Student: What is the target, and where is the site?

Tutor: It is profilin, an actin-binding protein, from Brachionus. The site spans its two terminal helices and a nearby strand with flanking loops. All structures and binding effects here are computational predictions, not experimental measurements.

Student: The target's sequence is: MSWQGYVETLMATKSLTACGIFGHDGSVWATSQGFPMTAESIRQVVSSTLDSSKAASGVTVGNERYILVRGDPGVSVVLKKGQSGIVACRSAQCCIIALHDQTIKSEIALTHVGKIIDYLTKHGY

The starting nanobody, numbered sequentially rather than by an antibody scheme, is: QVQLQESGGGLVQAGGSLRLSCAASGSISSDNIRTWYRQAPGKQREWVATMLSNGGTFYASSVEGRFTLSRDNAKNTVYLQMNSLKPEDTAVYYCNLKWNLRSYWGQGTQVTVSS

Structure prediction before any mutation:
Amino acid sequence: MSWQGYVETLMATKSLTACGIFGHDGSVWATSQGFPMTAESIRQVVSSTLDSSKAASGVTVGNERYILVRGDPGVSVVLKKGQSGIVACRSAQCCIIALHDQTIKSEIALTHVGKIIDYLTKHGY
Amino acid sequence: QVQLQESGGGLVQAGGSLRLSCAASGSISSDNIRTWYRQAPGKQREWVATMLSNGGTFYASSVEGRFTLSRDNAKNTVYLQMNSLKPEDTAVYYCNLKWNLRSYWGQGTQVTVSS
């Protein structure tokens, strides 16, 4: 399965508005069409999965600011703007970032992301 | 077996331009990802730019607006057009291809930007 194939699997859950897979250095491995984050905000969220203080001032996507609400150091972060959110989860070699709107809870989005991260971790990624 | 061949490096004055090529050969499908990295002496390799299989392009902030990716699908080749070059762009540029959970690297091409 390609890296783009994992993005397609996540989007097929119908739980996300966008997602992407990134190296720990912020390099882009795959994204859904129209992924809305800049290279700078991608790097900020990726680093925050290791140390959530990196997102303490919030993360801006377009004209919208998302506020850190939960961090599990070395594992994941959840950021929210109202009922919309960004969830990200880190593996040994990469990080998945996913955005969701008000129709889905962050826990659901994070569960879908976590399943892919677990699979990648089992295969050395 | 996938093989990558980089070309187009050289010596150029600051403000100049170069176009790098990354040609892929072997049995690969179109859903591969091409990424340029660079490594200056004594520094860690850094990400420069990525072209996704659907044609989407992404750039590191240090090169955005100056470097542009393009591709020729018939030649299975991705190009990096580097404009407004600065001495800090001096590095060996490596092409990476990701496909089928595998990663392939070229040998690198030297870019040297003189002041």
């Amino acid at each position: 399965m390609s890296w783009q194939g994992y993005v397609e699997t996540l989007m097929a859950t119908k739980s996300l508005t966008a997602c992407g897979i990134f190296g720990h250095d912020g390099s882009v491995w795959a994204t859904s069409q129209g992924f809305p984050m800049t290279a700078e905000s991608i790097r900020q969220v990726v680093s925050s999965t290791l140390d959530s203080s990196k997102a303490a001032s919030g993360v801006t996507v377009g004209n919208e600011r998302y506020i850190l609400v939960r961090g599990d150091p070395g594992v994941s972060v959840v950021l929210k703007k109202g009922q919309s959110g960004i969830v990200a989860c880190r593996s040994a070699q990469c990080c998945i970032i996913a955005l969701h709107d008000q129709t889905i809870k962050s826990e659901i989005a994070l569960t879908h992301v976590g399943k892919i991260i677990d699979y990648l971790t089992k295969h050395g990624y | 077996q996938v093989q990558l061949q980089e070309s187009g490096g050289g010596l150029v004055q600051a403000g100049g331009s170069l176009r790098l090529s990354c040609a892929a050969s072997g049995s690969i499908s179109s859903d591969n990802i091409r990424t340029w990295y660079r490594q200056a002496p004594g520094k860690q390799r850094e990400w420069v730019a990525t072209m996704l299989s659907n044609g989407g392009t992404f750039y590191a902030s240090s090169v955005e607006g100056r470097f542009t990716l393009s591709r020729d699908n018939a030649k299975n080749t991705v190009y990096l057009q580097m404009n407004s070059l600065k001495p800090e762009d001096t590095a060996v540029y490596y092409c990476n291809l990701k496909w089928n959970l595998r990663s392939y690297w070229g040998q690198g091409t030297q870019v040297t930007v003189s002041s």

The first candidate has glutamine in place of Lys98 and glycine in place of Leu101, both in CDR3. What happens?

Tutor: Lys98 lies against profilin's Trp3 and Trp29; Leu101 meets its Trp3, Tyr6 and Tyr125. The predicted effect is negative, with no reliable pose. Lost aromatic packing may be responsible, but neither substitution is isolated.

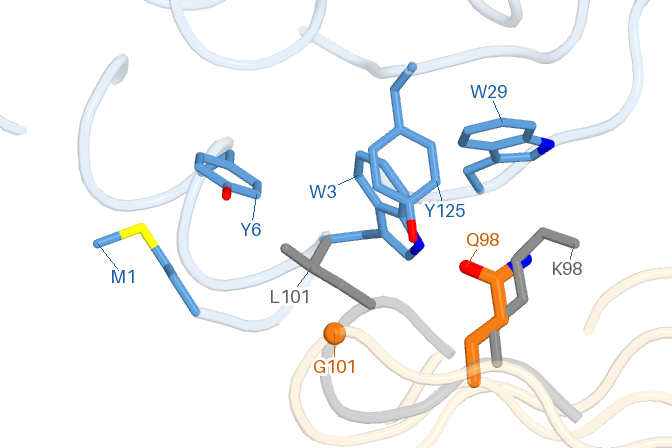
Gln98 and Gly101 near profilin's Trp3, Trp29 and Tyr125, with old side chains gray, new ones orange and target residues blue. The close-ups each come from a single predicted structure, whose polar contacts are dashed; a bond that most other predictions lack is treated as absent in the text.

Student: And arginine in place of both Ile33 and Leu101?

Tutor: Ile33, in CDR1, shares profilin's Trp3 and Trp29 with Lys98, while Leu101 has those same aromatic partners. This scores below the baseline and yields no dependable pose. Two long, charged side chains may suit that surface poorly.

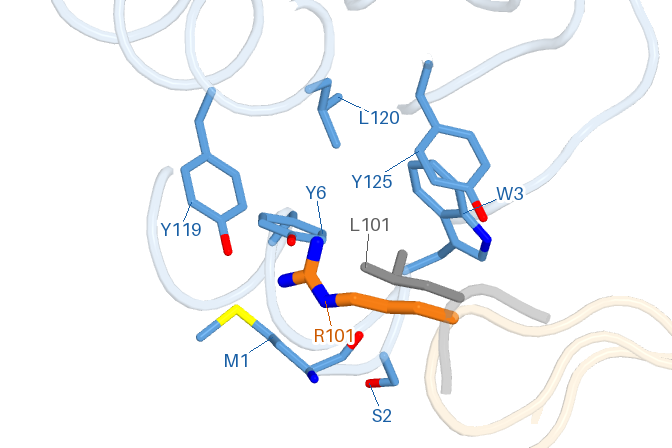
Arg101 overlaid on the earlier pose, near profilin's Trp3, Tyr6 and Tyr125.

Student: Tryptophan in place of Asp31?

Tutor: This CDR1 aspartate grazes profilin's Ser2. The substitution is predicted to be deleterious. The pose becomes uncertain, perhaps because a bulky ring fits this polar edge badly.

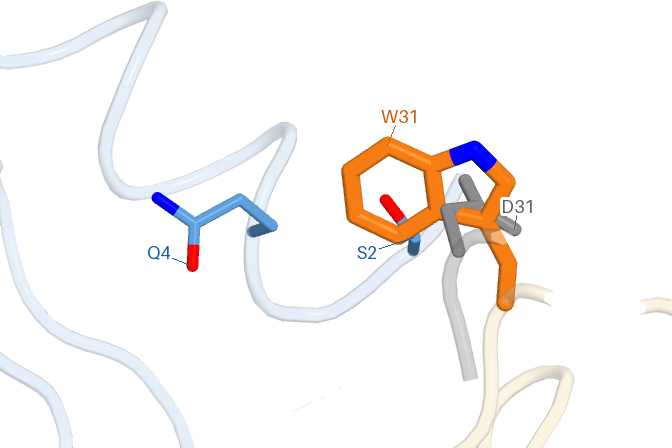
Trp31 near profilin's Ser2 and Gln4.

Student: Leucine in place of Trp99?

Tutor: Trp99, in CDR3, has no lasting target contact. The predicted effect is positive, so Leu99 enters the baseline. It has none either, but neighboring Asn100 gains a backbone hydrogen bond to profilin's Trp3, suggesting the loop settles differently.

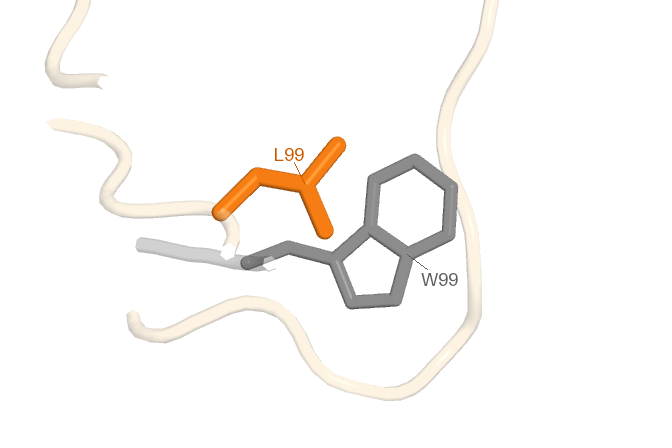
Leucine in place of Trp99, with no target residue close enough to draw.

Student: Serine in place of Ile33, with glycine in place of Leu101?

Tutor: Ile33 rests on profilin's Trp3 and Trp29. Leu101 now meets its Trp3, His123 and Tyr125, with a backbone hydrogen bond to Tyr125. The pair scores above the baseline, and both stay. Ser33 only brushes Trp29, Gly101 keeps the backbone bond, and Asn100 loses its own. Framework Trp47 gains profilin's Ala39, and Leu52 its Thr31, so smaller residues may let the nanobody reseat. Evidently Gly101 is tolerated in this setting.

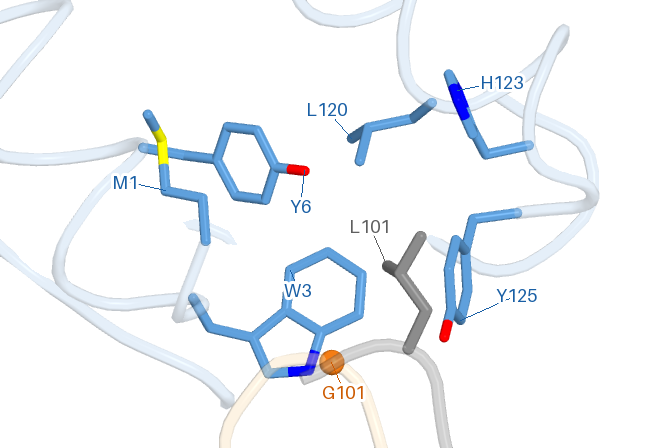
Gly101 near profilin's Trp3, His123 and Tyr125.

Student: Aspartate in place of Ser103?

Tutor: This CDR3 serine makes no steady contact with profilin. The substitution is predicted to be beneficial and is kept. Asp103 makes none either, and the nanobody's Tyr37 loses a hydrogen bond to profilin's Ser27, so contacts do not explain the gain.

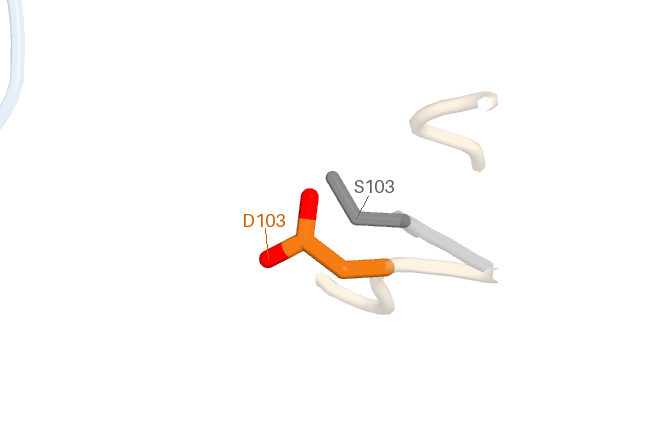
Aspartate in place of Ser103, with no target residue within drawing range.

Student: Phenylalanine in place of Thr50?

Tutor: Thr50, in CDR2, sits against profilin's Val28 and hydrogen-bonds to its backbone. The predicted effect is strongly negative, leaving no trustworthy pose. Phenylalanine lacks the hydroxyl and probably crowds the strand.

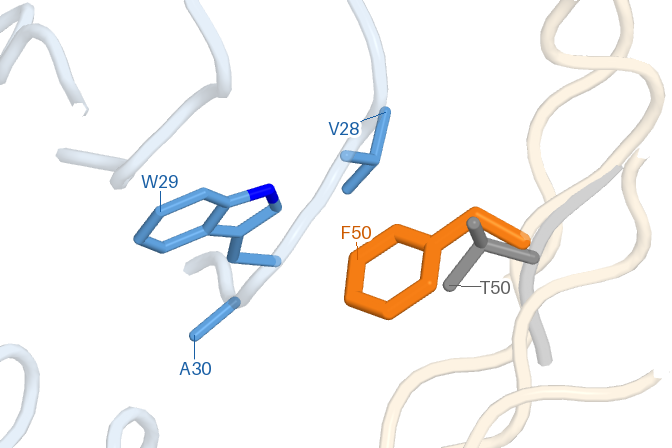
Phe50 overlaid on the earlier pose, beside profilin's Val28, Trp29 and Ala30.

Student: Isoleucine in place of Leu52?

Tutor: Leu52, also in CDR2, covers profilin's Val28, Ala30 and Thr31. This scores far below the baseline. Ile52 retains only Thr31, while Asn54 loses its hydrogen bond to the Thr31 backbone and Phe58 loses profilin's Phe35. Branching nearer the backbone may disturb the whole loop's fit.

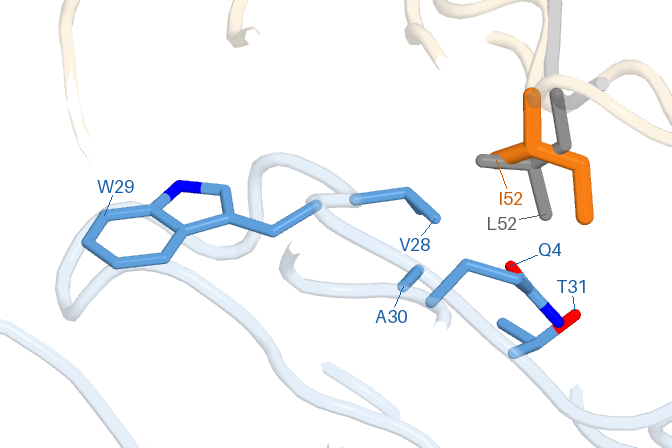
Ile52 beside profilin's Val28, Ala30 and Thr31.

Student: Serine in place of Asn54, and valine in place of Phe58?

Tutor: Within CDR2, Asn54 bonds to profilin's Thr31 backbone, and Phe58 nestles against its Val28, Thr31 and Phe35. Together they are predicted to be highly deleterious, with no convincing pose. Both replacements may be too short, though their effects cannot be separated.

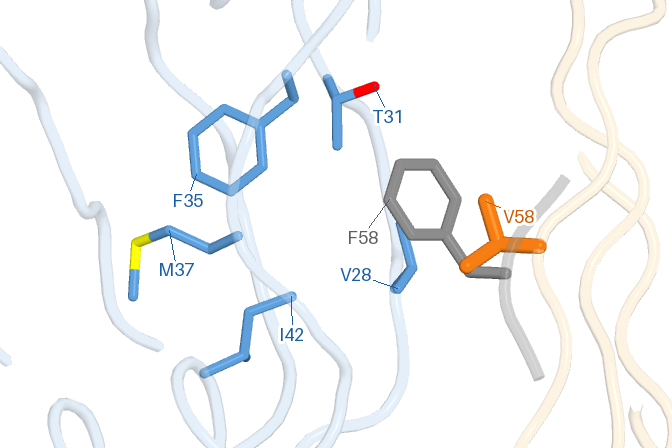
Val58 near profilin's Val28, Thr31 and Phe35.

Student: Glutamine in place of Thr35, plus tryptophan in place of Arg102?

Tutor: Thr35, in CDR1, skims profilin's Val28; Arg102, in CDR3, has no stable target contact. The candidate scores well below the baseline. Gln35 still skims Val28 and Trp102 just reaches profilin's Tyr125, which leaves the drop unexplained.

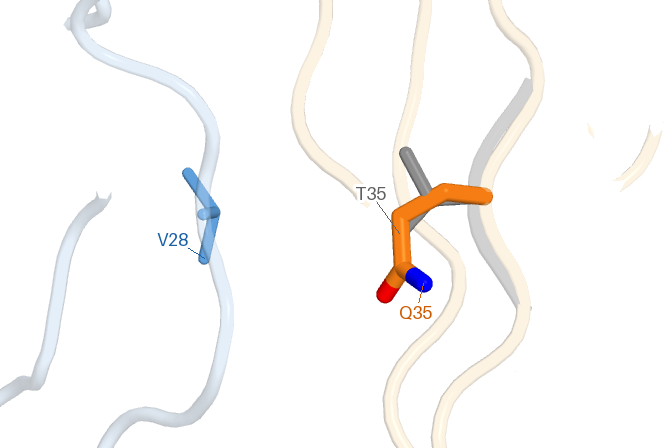
Gln35 beside profilin's Val28.

Student: Asparagine in place of Phe58?

Tutor: That replaces the ring lying on profilin's Val28, Thr31 and Phe35. The predicted effect is sharply negative, and no reliable pose emerges. As with valine, this largely nonpolar patch probably misses the broad ring.

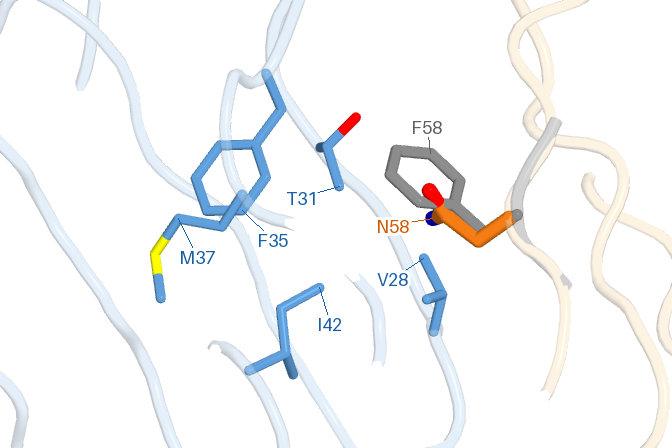
Asn58 overlaid on the earlier pose, near profilin's Val28, Thr31 and Phe35.

Student: Isoleucine in place of Ser33, and glutamate in place of Gly101?

Tutor: Ser33 brushes profilin's Trp29, and Gly101 bonds to its Tyr125 through the backbone. The pair is predicted to be strongly deleterious. Ile33 reaches Trp3, while Glu101 keeps the backbone bond, meets Trp3, Tyr6 and Tyr125, and hydrogen-bonds to Tyr6. But the nanobody's Leu52, Asn54 and Phe58 lose Val28, Thr31 and Phe35, respectively. Local gains seem to come at CDR2's expense.

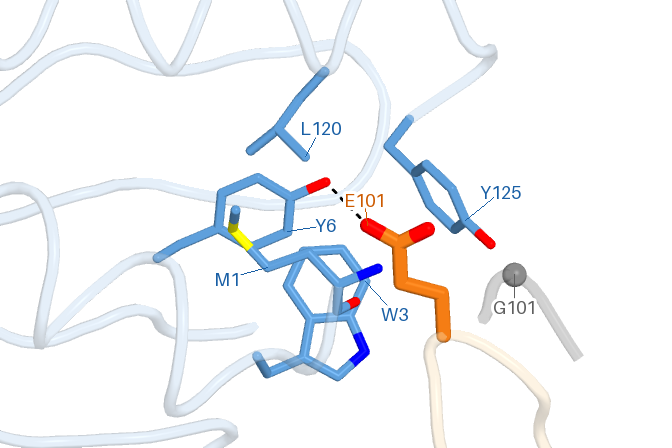
Glu101 near profilin's Trp3, Tyr6 and Tyr125.

Student: Tyrosine in place of Ser33?

Tutor: Serine has only its light contact with profilin's Trp29. Tyrosine scores far below the baseline, without a credible pose. The ring may be too large to sit comfortably there.

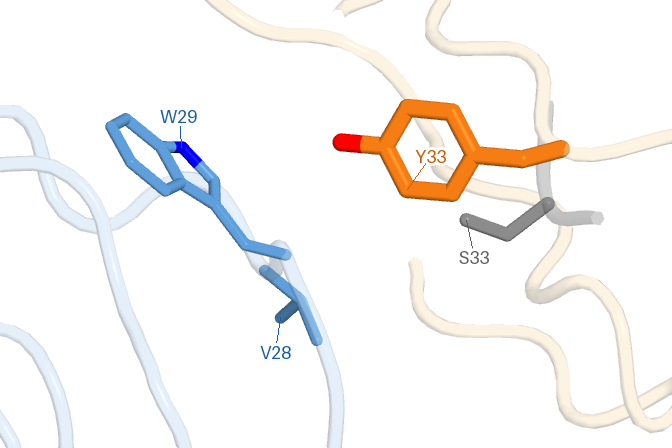
Tyr33 near profilin's Val28 and Trp29.

Student: Alanine in place of Leu52?

Tutor: Leucine spans profilin's Val28, Ala30 and Thr31. The predicted effect is heavily negative, and the pose is uncertain. A methyl group probably cannot cover that stretch; together with isoleucine, this suggests both size and shape matter.

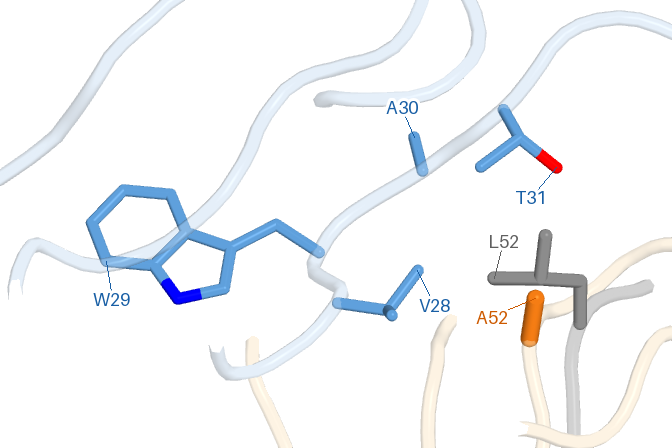
Ala52 beside profilin's Val28, Ala30 and Thr31.

Student: Tyrosine in place of Ser33, with leucine in place of Gly101?

Tutor: The old residues offer the glancing contact with profilin's Trp29 and the backbone bond to its Tyr125. This candidate scores far below the baseline. Tyr33 settles on Trp29, and Leu101 keeps the bond while meeting Trp3, Tyr6, His123 and Tyr125. Yet the nanobody's Trp47, Asn54 and Phe58 lose Ala39, Thr31 and Phe35, respectively. Bulk here may again shift the nanobody off its other supports.

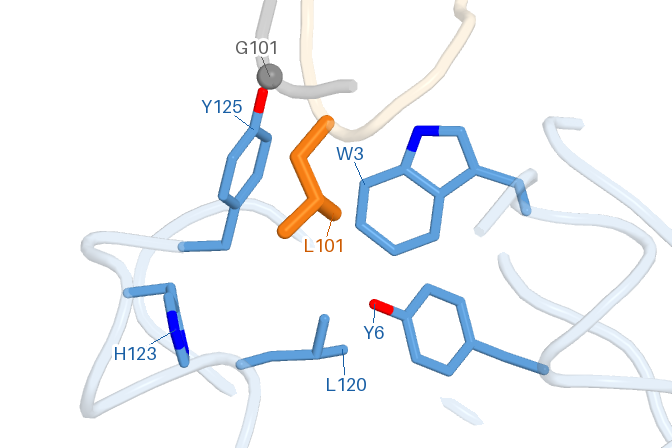
Leu101 near profilin's Trp3, Tyr6, His123 and Tyr125.

Student: Glutamine in place of Asn54, and tyrosine in place of Asn100?

Tutor: Asn54 bonds to profilin's Thr31 backbone; Asn100 hardly reaches its Met1. The pair is predicted to be beneficial and joins the baseline. Gln54 gives up that bond and grazes Gln33. Tyr100 lies against profilin's Met1, Ser2, Trp3, Tyr6, Leu120 and Tyr125, and the nanobody's Asp31 closes on Ser2. A ring plausibly suits this aromatic pocket between the helices, although neither substitution appears alone.

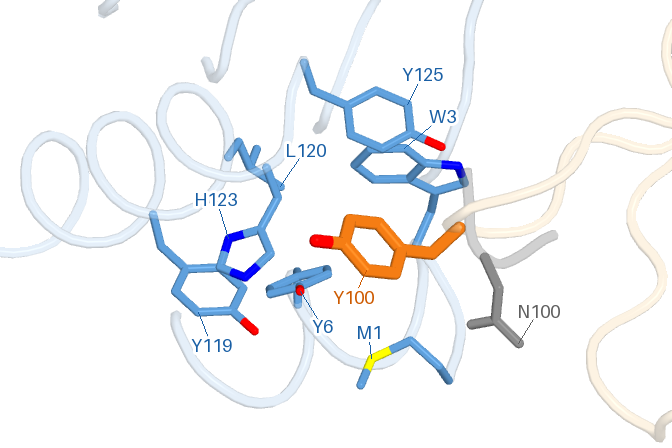
Tyr100 among profilin's Met1, Trp3, Tyr6, Leu120 and Tyr125.

Student: Tyrosine in place of Leu52, and tryptophan in place of Lys98?

Tutor: Leu52 now rests on profilin's Ala30 and Thr31, and Lys98 on its Trp29. The predicted effect is strongly negative, with no dependable pose. Either ring might overcrowd the strand.

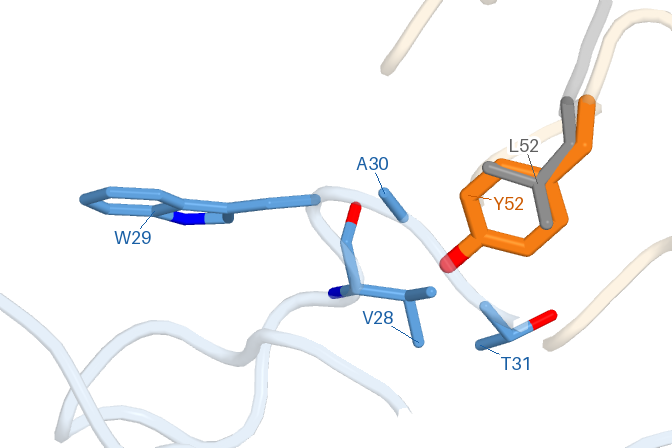
Tyr52 overlaid on the earlier pose, beside profilin's Trp29, Ala30 and Thr31.

Student: Which design is best overall?

Tutor: The one carrying Ser33, Gln54, Leu99, Tyr100, Gly101 and Asp103. It scores far above the start, with a confidently predicted interface.

Its sequence is: QVQLQESGGGLVQAGGSLRLSCAASGSISSDNSRTWYRQAPGKQREWVATMLSQGGTFYASSVEGRFTLSRDNAKNTVYLQMNSLKPEDTAVYYCNLKLYGRDYWGQGTQVTVSS

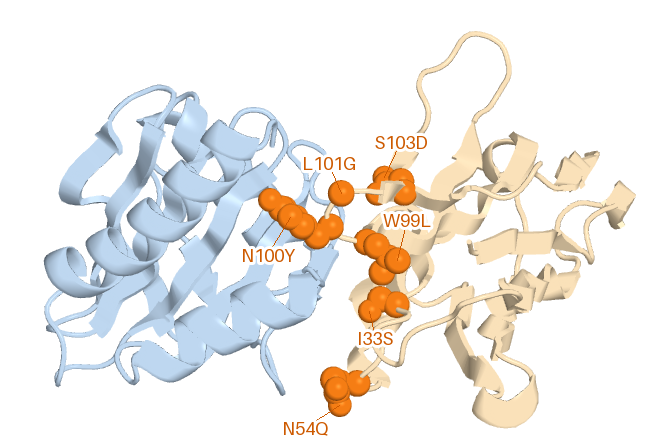
The final complex, with profilin pale blue, the nanobody pale orange and side chains differing from the start as orange spheres.

Student: What does this target want from a binder?

Tutor: The predictions favor two anchors. Along profilin's strand and neighboring residues, the nanobody needs a small hydrogen-bonding side chain at Thr50, leucine's shape at Leu52 and an aromatic ring at Phe58, supported by Trp47 and Lys98. At the terminal helices, they favor Tyr100 in the aromatic pocket, Gly101's backbone bond to profilin's Tyr125, and Asp31 hydrogen-bonding to its Ser2. Positions 33 and 101 do best small together. Avoid rings at 31, 33 and 50, shrinking 52 or 58, and extra contacts that cost CDR2 its fit.